# Substitutions in an antibody Fv against a bacterial DUF2442 protein

The target is a bacterial DUF2442 domain-containing protein.

Target sequence: MGILAIRADERVKDVRFTEETISVDLMDGRTITVPLVWYPRLLNATPEQRSQWKVSGGGYGIHWEEIDEDLSTEGMLRGAPAPRQNLSAAEGLAT

Starting Fv, with heavy (HC) and light (LC) chains each numbered sequentially: VH: QVQLVQSGAEVKKPGASVKVSCKASGYTFLFDRIHWVRQAPGQGLEWMGYIRTDDGKTKYNEKFKGKATMTSDTSASTAYMELSSLRSDDTAVYYCARTYGHIYRFEYWGQGTTVTVSS VL: DIVMTQSPSTLSASVGDRVTITCKASQSVILLVAWYQQKPGKAPKLLISDASNLQSGVPSRFSGSGSGTEFTLTISSLQPDDFATYFCQQSFRGPYTFGQGTKLEIK

The predicted pose of the binder on its target:
């Protein structure tokens, strides 16, 4: 019996928020956490608006209908750039 | 490189319909939105709506509901917009433009398709 | 709908001048404003995103500023290539409306 390879599965399992972050649990057990300042529509949304998400893109996307926002797990992993005016928290890690 | 290439100019009579295409290349035609923008002669830009390329769901500017129908064909990497019951005031250049994920700006545009409606 | 009002509608200026175009939103769009340049017969070209982020390949004489309801596009030293029409656009809430445009004419 051969050794089974562990395969990535970047489909969305769950989405959670703190005041400063968004976290996305993937089907393969990893979690992506990024600063909310990367996503101004989500940053400006109420907790109720943030909670009203649906899986999209065959499992690889997240859609918030009320604020018309889309995220993809690929986009989160590649680190979409934050707006320049709101970079202070995110940029402190890079320099 | 990302490219959006639109179908050629169309001349139509009032009452006809027209279907404009927008073929994408240089990226995977998924997880993005293809927007349509109208510009009447000598006028500004009007956002018409978008189609999501992953599931085909659309969002229309209310002004264009019933006039425009947006579809896509993922296997051909192409978005379409059909305009029905054409009138002379539908004469315009129609652009497609792409946004990806959370992106809040139209970085990539097609070259535009001129639709002329005259009797 | 969020109305984007540009001023002026037409602007005449000489090569080397500093020019400023203003865009006002009917309600706060936080910082979600983009600026586009359009030359006759061509598609719009993105210059500025998120109010102030200069796009790659755009000359540094272009800059943007603002938040909330008032935004500006500035060209610090006008060049002949800058003759065009300029549009702002909000991307905070659909429909994603454009300003009516500012035609920049070089004397």
């Amino acid at each position: 019996m051969g050794i089974l390879a562990i395969r990535a599965d970047e489909r969305v399992k769950d989405v959670r928020f703190t005041e400063e972050t968004i976290s996305v649990d993937l089907m393969d057990g990893r979690t992506i956490t990024v600063p909310l300042v990367w996503y101004p529509r989500l940053l400006n949304a109420t907790p109720e608006q943030r909670s009203q998400w649906k899986v999209s893109g065959g499992g690889y996307g997240i859609h918030w209908e009320e604020i018309d926002e889309d995220l993809s797990t690929e986009g989160m992993l590649r680190g979409a750039p934050a707006p320049r005016q709101n970079l202070s928290a995110a940029e402190g890690l890079a320099t | 490189q990302v490219q959006l290439v639109q179908s050629g100019a169309e001349v139509k009579k009032p009452g006809a319909s027209v279907k404009v295409s927008c073929k994408a290349s240089g990226y995977t035609f998924l997880f993005d939105r293809i927007h349509w923008v109208r510009q009447a002669p000598g006028q500004g830009l009007e956002w018409m709506g978008y189609i999501r390329t992953d599931d085909g769901k659309t969002k229309y500017n209310e002004k264009f509901k019933g006039k425009a129908t947006m579809t896509s064909d993922t296997s051909a990497s192409t978005a379409y917009m059909e305009l029905s019951s054409l009138r002379s005031d539908d004469t315009a250049v129609y652009y497609c433009a792409r946004t990806y994920g959370h992106i809040y700006r139209f970085e990539y545009w097609g070259q535009g398709t001129t639709v002329t409606v005259s009797s | 709908d969020i109305v984007m009002t540009q001023s002026p509608s037409t602007l005449s200026a000489s090569v080397g001048d500093r020019v400023t175009i203003t865009c006002k939103a009917s309600q706060s769009v936080i910082l979600l404003v983009a600026w586009y340049q359009q030359k006759p017969g061509k598609a719009p070209k993105l210059l500025i995103s998120d109010a102030s982020n200069l796009q790659s390949g755009v000359p540094s004489r272009f800059s943007g500023s603002g938040s909330g309801t008032e935004f500006t596009l500035t060209i610090s030293s006008l060049q002949p290539d800058d003759f065009a029409t300029y549009f702002c656009q909000q991307s905070f809430r659909g429909p994603y409306t454009f300003g009516q445009g500012t035609k920049l004419e070089i004397k």

All structures and binding effects here are computed predictions, and none has been measured.

## Round 1: HC F31H

HC F31H ranks about level with the starting design, which remains the baseline. In CDR-H1, the phenylalanine lies against target G57 and Y60. Histidine keeps Y60 and trades G57 for S72, so a smaller, more polar ring seems adequate in this pose.

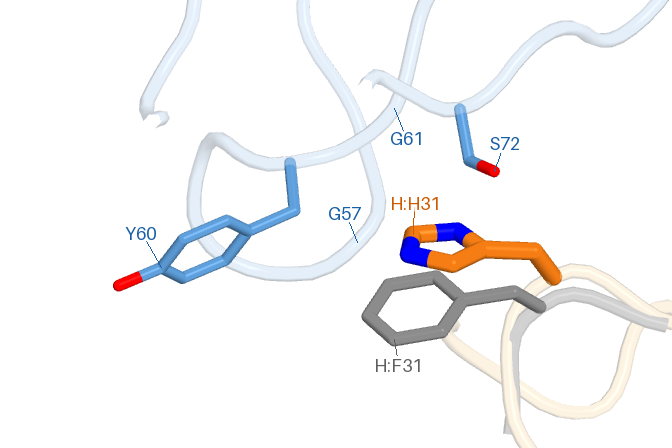
HC F31H near target G57, Y60, G61 and S72 (blue), with the old side chain gray, the new one orange and the old binder overlaid on the new pose. Throughout, dashed lines are the polar contacts of just the one model drawn; the discussion ignores those that don't recur across predictions.

## Round 2: LC L32D

Predicted affinity is much lower with LC L32D. This CDR-L1 leucine rests on target P40. Placing a carboxylate against a nonpolar proline ring is probably costly, but the variant gives no reliable structure in which to check that.

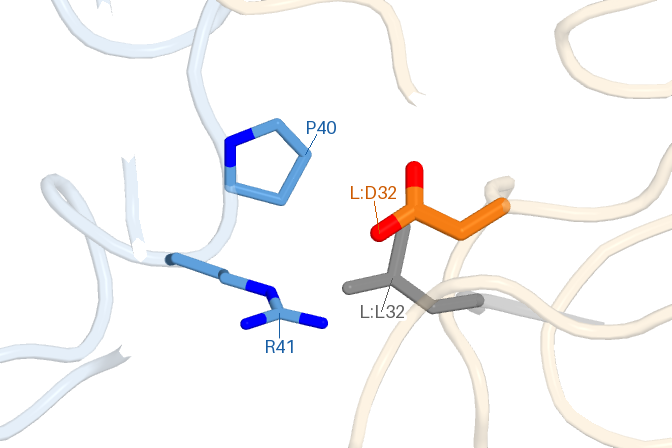
LC L32D beside target P40 and R41.

## Round 3: HC D54L

HC D54L ranks higher and becomes the baseline. The CDR-H2 aspartate touches target G57 and hydrogen-bonds to its backbone, whereas leucine has no lasting contact. The binder shifts: HC F31 reaches target G61 and HC K57 forms a salt bridge with target E65, while HC R52 leaves target H63. The benefit presumably comes from this repositioning.

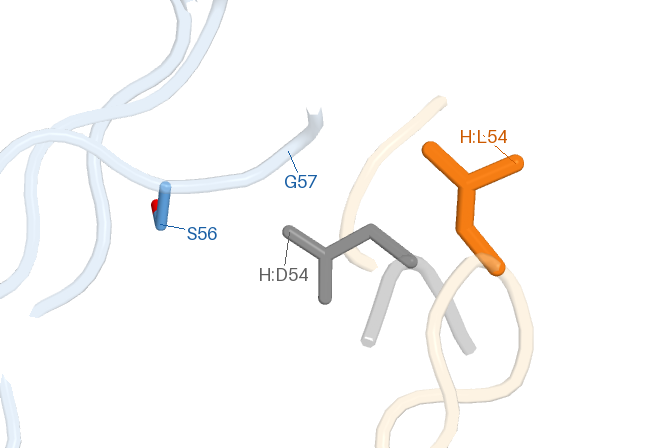
HC D54L beside target S56 and G57.

## Round 4: HC F31D and HC D55Y

With HC F31D and HC D55Y, the modelled interface deteriorates sharply. HC D31 hydrogen-bonds to target S72 but gives up the ring's packing against G57, Y60, G61 and S72. HC Y55 settles against target G57, which the aspartate only grazed.

The pose moves, and despite new contacts from HC K57, HC R33 loses its hold on target D68. That and the missing ring are plausible costs, though neither substitution is tested alone.

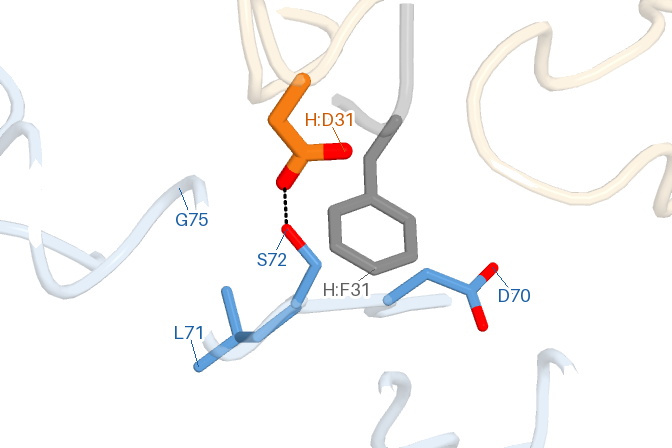
HC F31D near target D70, L71, S72 and G75, with the old binder overlaid on the new pose.

## Round 5: HC Y50H

HC Y50H is computed to be unfavorable. Histidine preserves this CDR-H2 tyrosine's hydrogen bond to target D68 but not its packing there. Elsewhere, the bridge from HC K57 to target E65 disappears, while HC R52 regains target H63 and HC H102 meets target L71. The losses appear to outweigh the gains on this baseline.

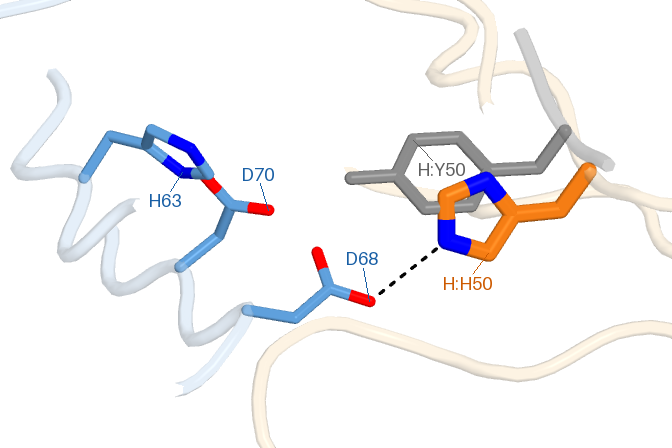
HC Y50H with target H63, D68 and D70.

## Round 6: HC Y50L and HC R52E

The combination of HC Y50L and HC R52E ranks far lower. Leucine no longer engages target D68. Glutamate replaces the arginine's salt bridge to target D70 with a nearby like charge, and the pose shifts. Repulsion from this acidic patch is a likely contributor, although its cost cannot be separated from that of the leucine.

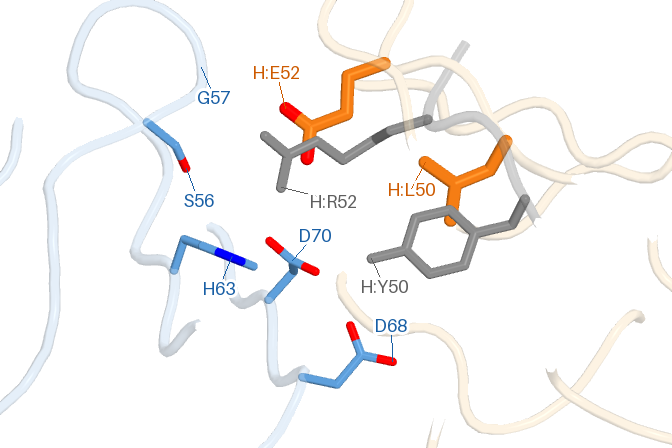
HC Y50L and HC R52E with target S56, G57, H63, D68 and D70.

## Round 7: HC Y50R

HC Y50R leaves predicted affinity essentially unchanged, so the baseline keeps tyrosine. Arginine exchanges the hydrogen bond and packing at target D68 for a salt bridge, and HC R33, R52 and K59 pick up contacts. Either way of holding that carboxylate seems to serve, and extra contacts do not guarantee a higher rank.

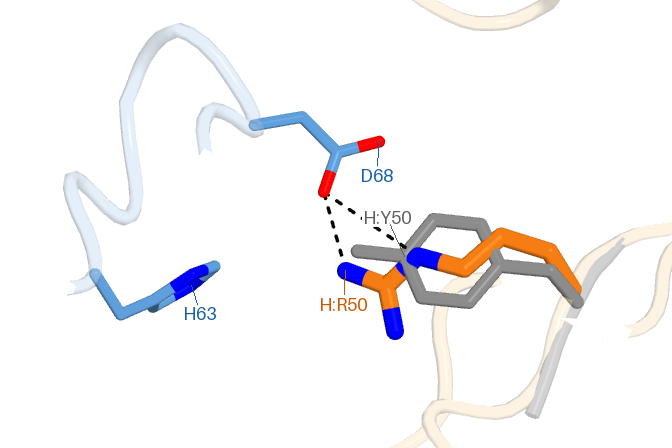
HC Y50R near target H63 and D68, with the old binder overlaid on the new pose.

## Round 8: HC R33Y and HC K59H

Together, HC R33Y and HC K59H are computed to be strongly unfavorable. HC R33, in CDR-H1, forms salt bridges with target D68 and D70, despite sitting near the positive target R41. Tyrosine removes that repulsion and hydrogen-bonds to D70, but cannot pair charges. HC H59 only brushes target D68, where lysine packed, and the shifted pose strips HC F31 of much of its packing. Losing positive charge over the acidic patch may explain the drop, with each substitution's share unknown.

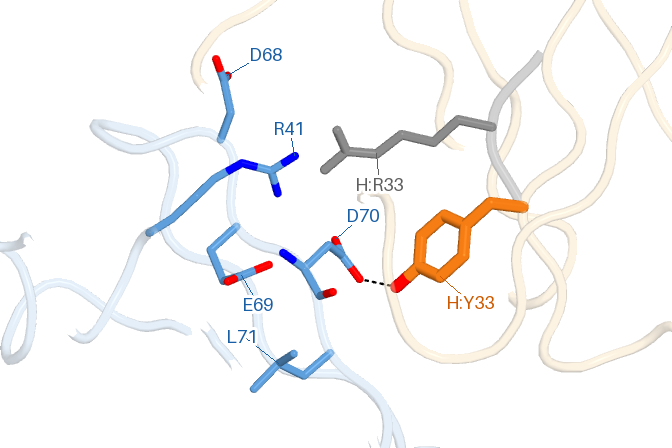
HC R33Y with target R41, D68, E69, D70 and L71.

## Round 9: HC K59R and LC S91Y

The modelled interface improves with HC K59R and LC S91Y, and both enter the baseline. In CDR-H2, lysine simply rests against target D68. Arginine keeps that contact, adds salt bridges to target E65 and D68, and hydrogen-bonds to the E65 backbone, as suits its broad guanidinium group.

In CDR-L3, LC residue 91 bonds to target R41 through its backbone both before and after. The contacts point toward arginine as the source of the gain, but no variant isolates it.

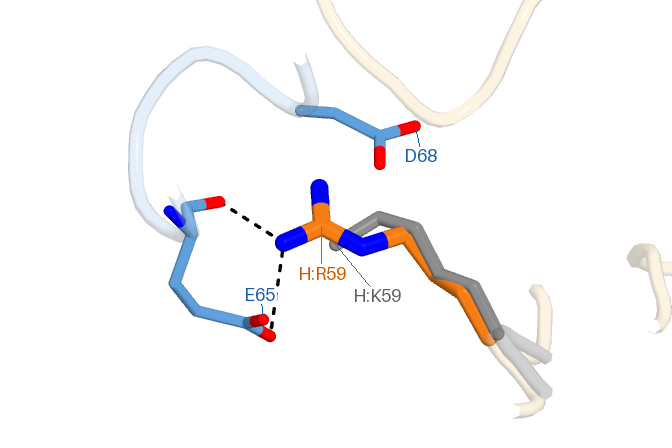
HC K59R with target E65 and D68.

## Round 10: LC I30G and LC L32I

Predicted affinity is far lower after LC I30G and LC L32I. Glycine removes the CDR-L1 side chain that covers target P40 and N44, while LC I32 still touches P40. The pose shifts, and LC R93 comes away from target I67. It is tempting to blame glycine, but the pair cannot establish that.

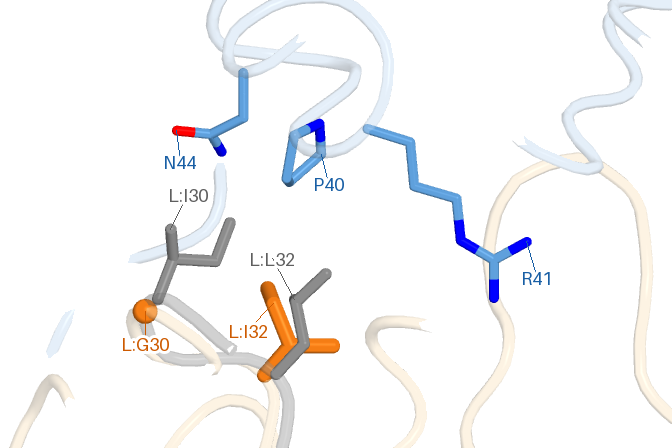
LC I30G and LC L32I with target P40, R41 and N44.

## Round 11: LC L32I

LC L32I alone also ranks far below the baseline. Isoleucine contacts target P40 as leucine does, but neighboring LC I30 loses its own contact with that proline. Branching closer to the backbone may disturb how the two side chains fit together. This conservative-looking substitution could account for much of the previous round's loss.

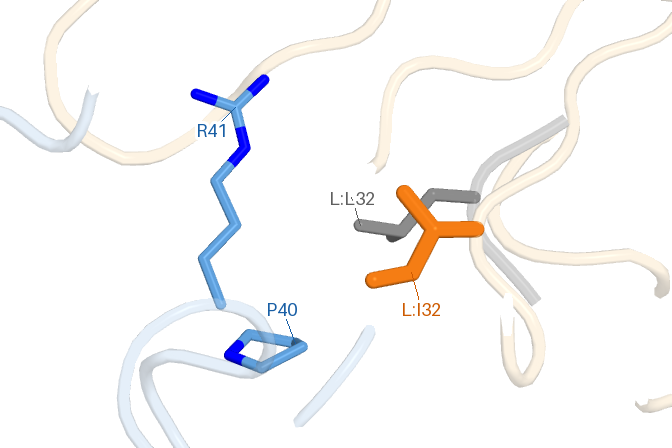
LC L32I beside target P40 and R41.

## Round 12: HC K57S

HC K57S ranks lower. The CDR-H2 lysine lies along target H63 and pairs with E65. Serine, short and neutral, does neither, and the binder shifts. Reach and positive charge both appear useful here.

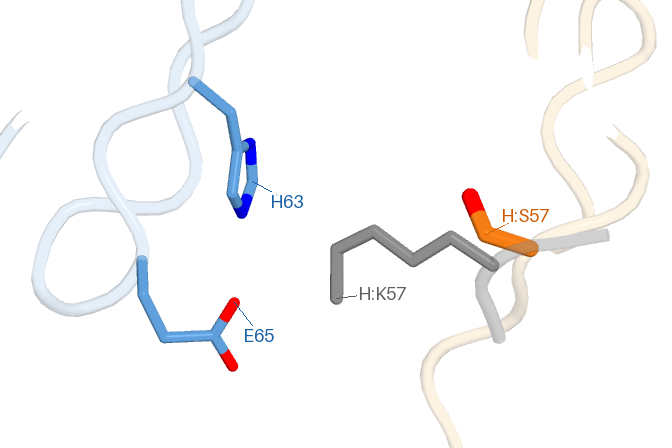
HC K57S with target H63 and E65.

## Round 13: HC F29Y

Predicted affinity is higher with HC F29Y, which joins the baseline. The CDR-H1 phenylalanine has no persistent target contact, but tyrosine lies across the loop of target P81, A82 and P83. Aromatic rings often sit well against prolines.

In the shifted pose, HC L30 meets target Y60, HC F31 reaches target S56 and HC Y100 touches target P81, at the cost of some packing by HC R52 and H102. The added hydroxyl shows no hydrogen bond to the target, so why it prompts the move is unclear.

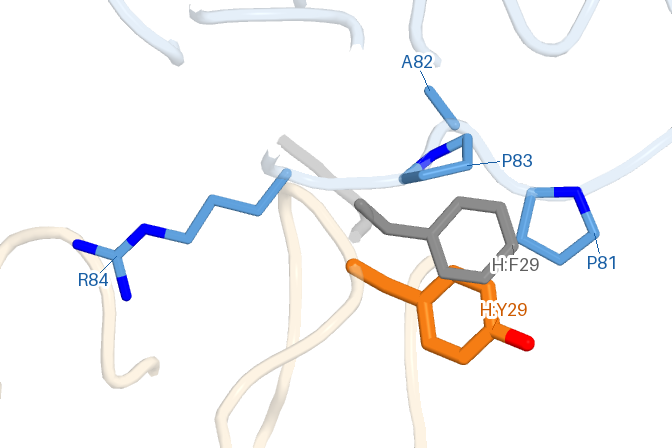
HC F29Y with target P81, A82, P83 and R84.

## Round 14: HC F31H

On this baseline, HC F31H is computed to be unfavorable. Phenylalanine now nestles among target S56, G57, G61, D70, L71 and S72, whereas histidine only skims E74. The pose moves, undoing the recent contacts of HC L30 and Y100. The same substitution is neutral in round 1, which suggests that phenylalanine matters more once it is closely surrounded.

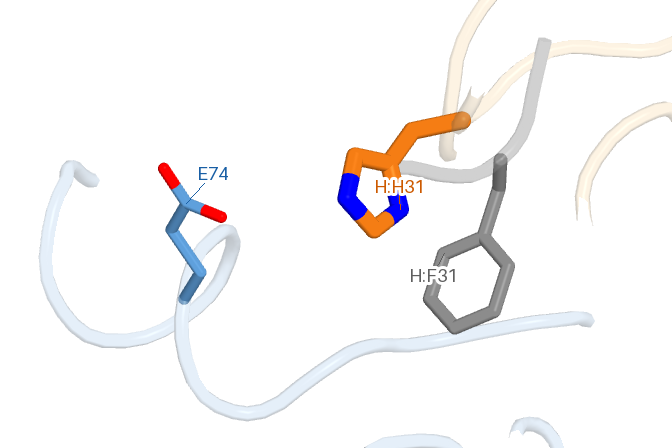
HC F31H near target E74, with the old binder overlaid on the new pose.

## Round 15: HC R52K and LC L32Y

The modelled interface deteriorates greatly with HC R52K and LC L32Y. Lysine retains the salt bridge to target D70 but loses the hydrogen bond to H63. Tyrosine still touches target P40. As the binder shifts, HC K57 lets go of target H63 and E65. The bulkier ring, lysine's more limited hydrogen bonding, or both could be responsible.

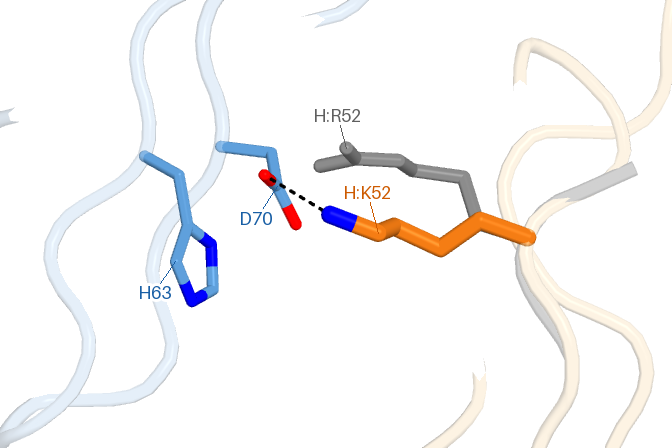
HC R52K near target H63 and D70, with the old binder overlaid on the new pose.

## Round 16: HC Y50H

HC Y50H now ranks about the same as the baseline and is not carried forward. As in round 5, histidine keeps the hydrogen bond to target D68 without the packing, but this time HC K57 keeps its salt bridge. Perhaps HC R59, which now holds target E65 and D68, makes the tyrosine less important.

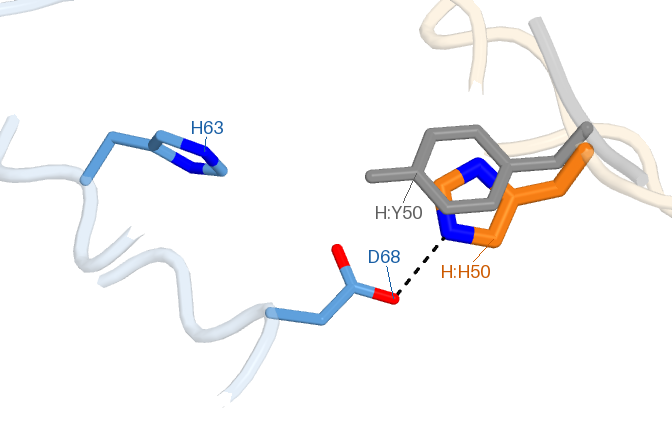
HC Y50H with target H63 and D68.

## The resulting design

The best design comes from round 13 and carries HC F29Y, HC D54L, HC K59R and LC S91Y. It ranks far higher than the start, and its interface is predicted with confidence.

Final sequence: VH: QVQLVQSGAEVKKPGASVKVSCKASGYTYLFDRIHWVRQAPGQGLEWMGYIRTLDGKTRYNEKFKGKATMTSDTSASTAYMELSSLRSDDTAVYYCARTYGHIYRFEYWGQGTTVTVSS VL: DIVMTQSPSTLSASVGDRVTITCKASQSVILLVAWYQQKPGKAPKLLISDASNLQSGVPSRFSGSGSGTEFTLTISSLQPDDFATYFCQQYFRGPYTFGQGTKLEIK

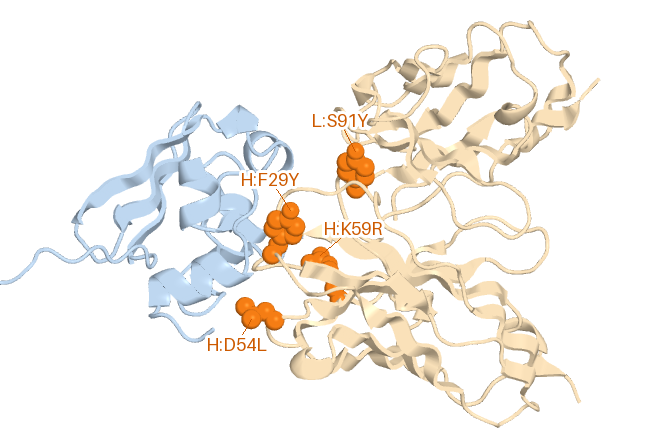
The final complex, with the target pale blue, the binder pale orange and side chains that differ from the start as orange spheres.

## What this target wants from a binder

The predictions favor long, positive side chains facing target E65, D68 and D70, supplied by HC R33, R52, K57 and R59. HC position 50 is more tolerant: tyrosine, arginine and, on the later baseline, histidine all serve as polar partners for target D68.

They also favor aromatic packing from CDR-H1, with HC Y29 on target P81 to P83 and HC F31 among the residues around target G57 and L71. Leucine is preferred to aspartate at HC position 54, apparently through its effect on the pose.

Around target P40, the preferred arrangement is nonpolar LC I30 beside LC L32. HC Y100, H102 and Y104 and LC F92 and Y96 add further ring contacts, though no substitution tests them.

The changes to avoid, by these predictions, are removing or reversing positive charge at the acidic patch, putting a polar residue at HC position 31 once it is enclosed, and replacing LC L32, even with isoleucine.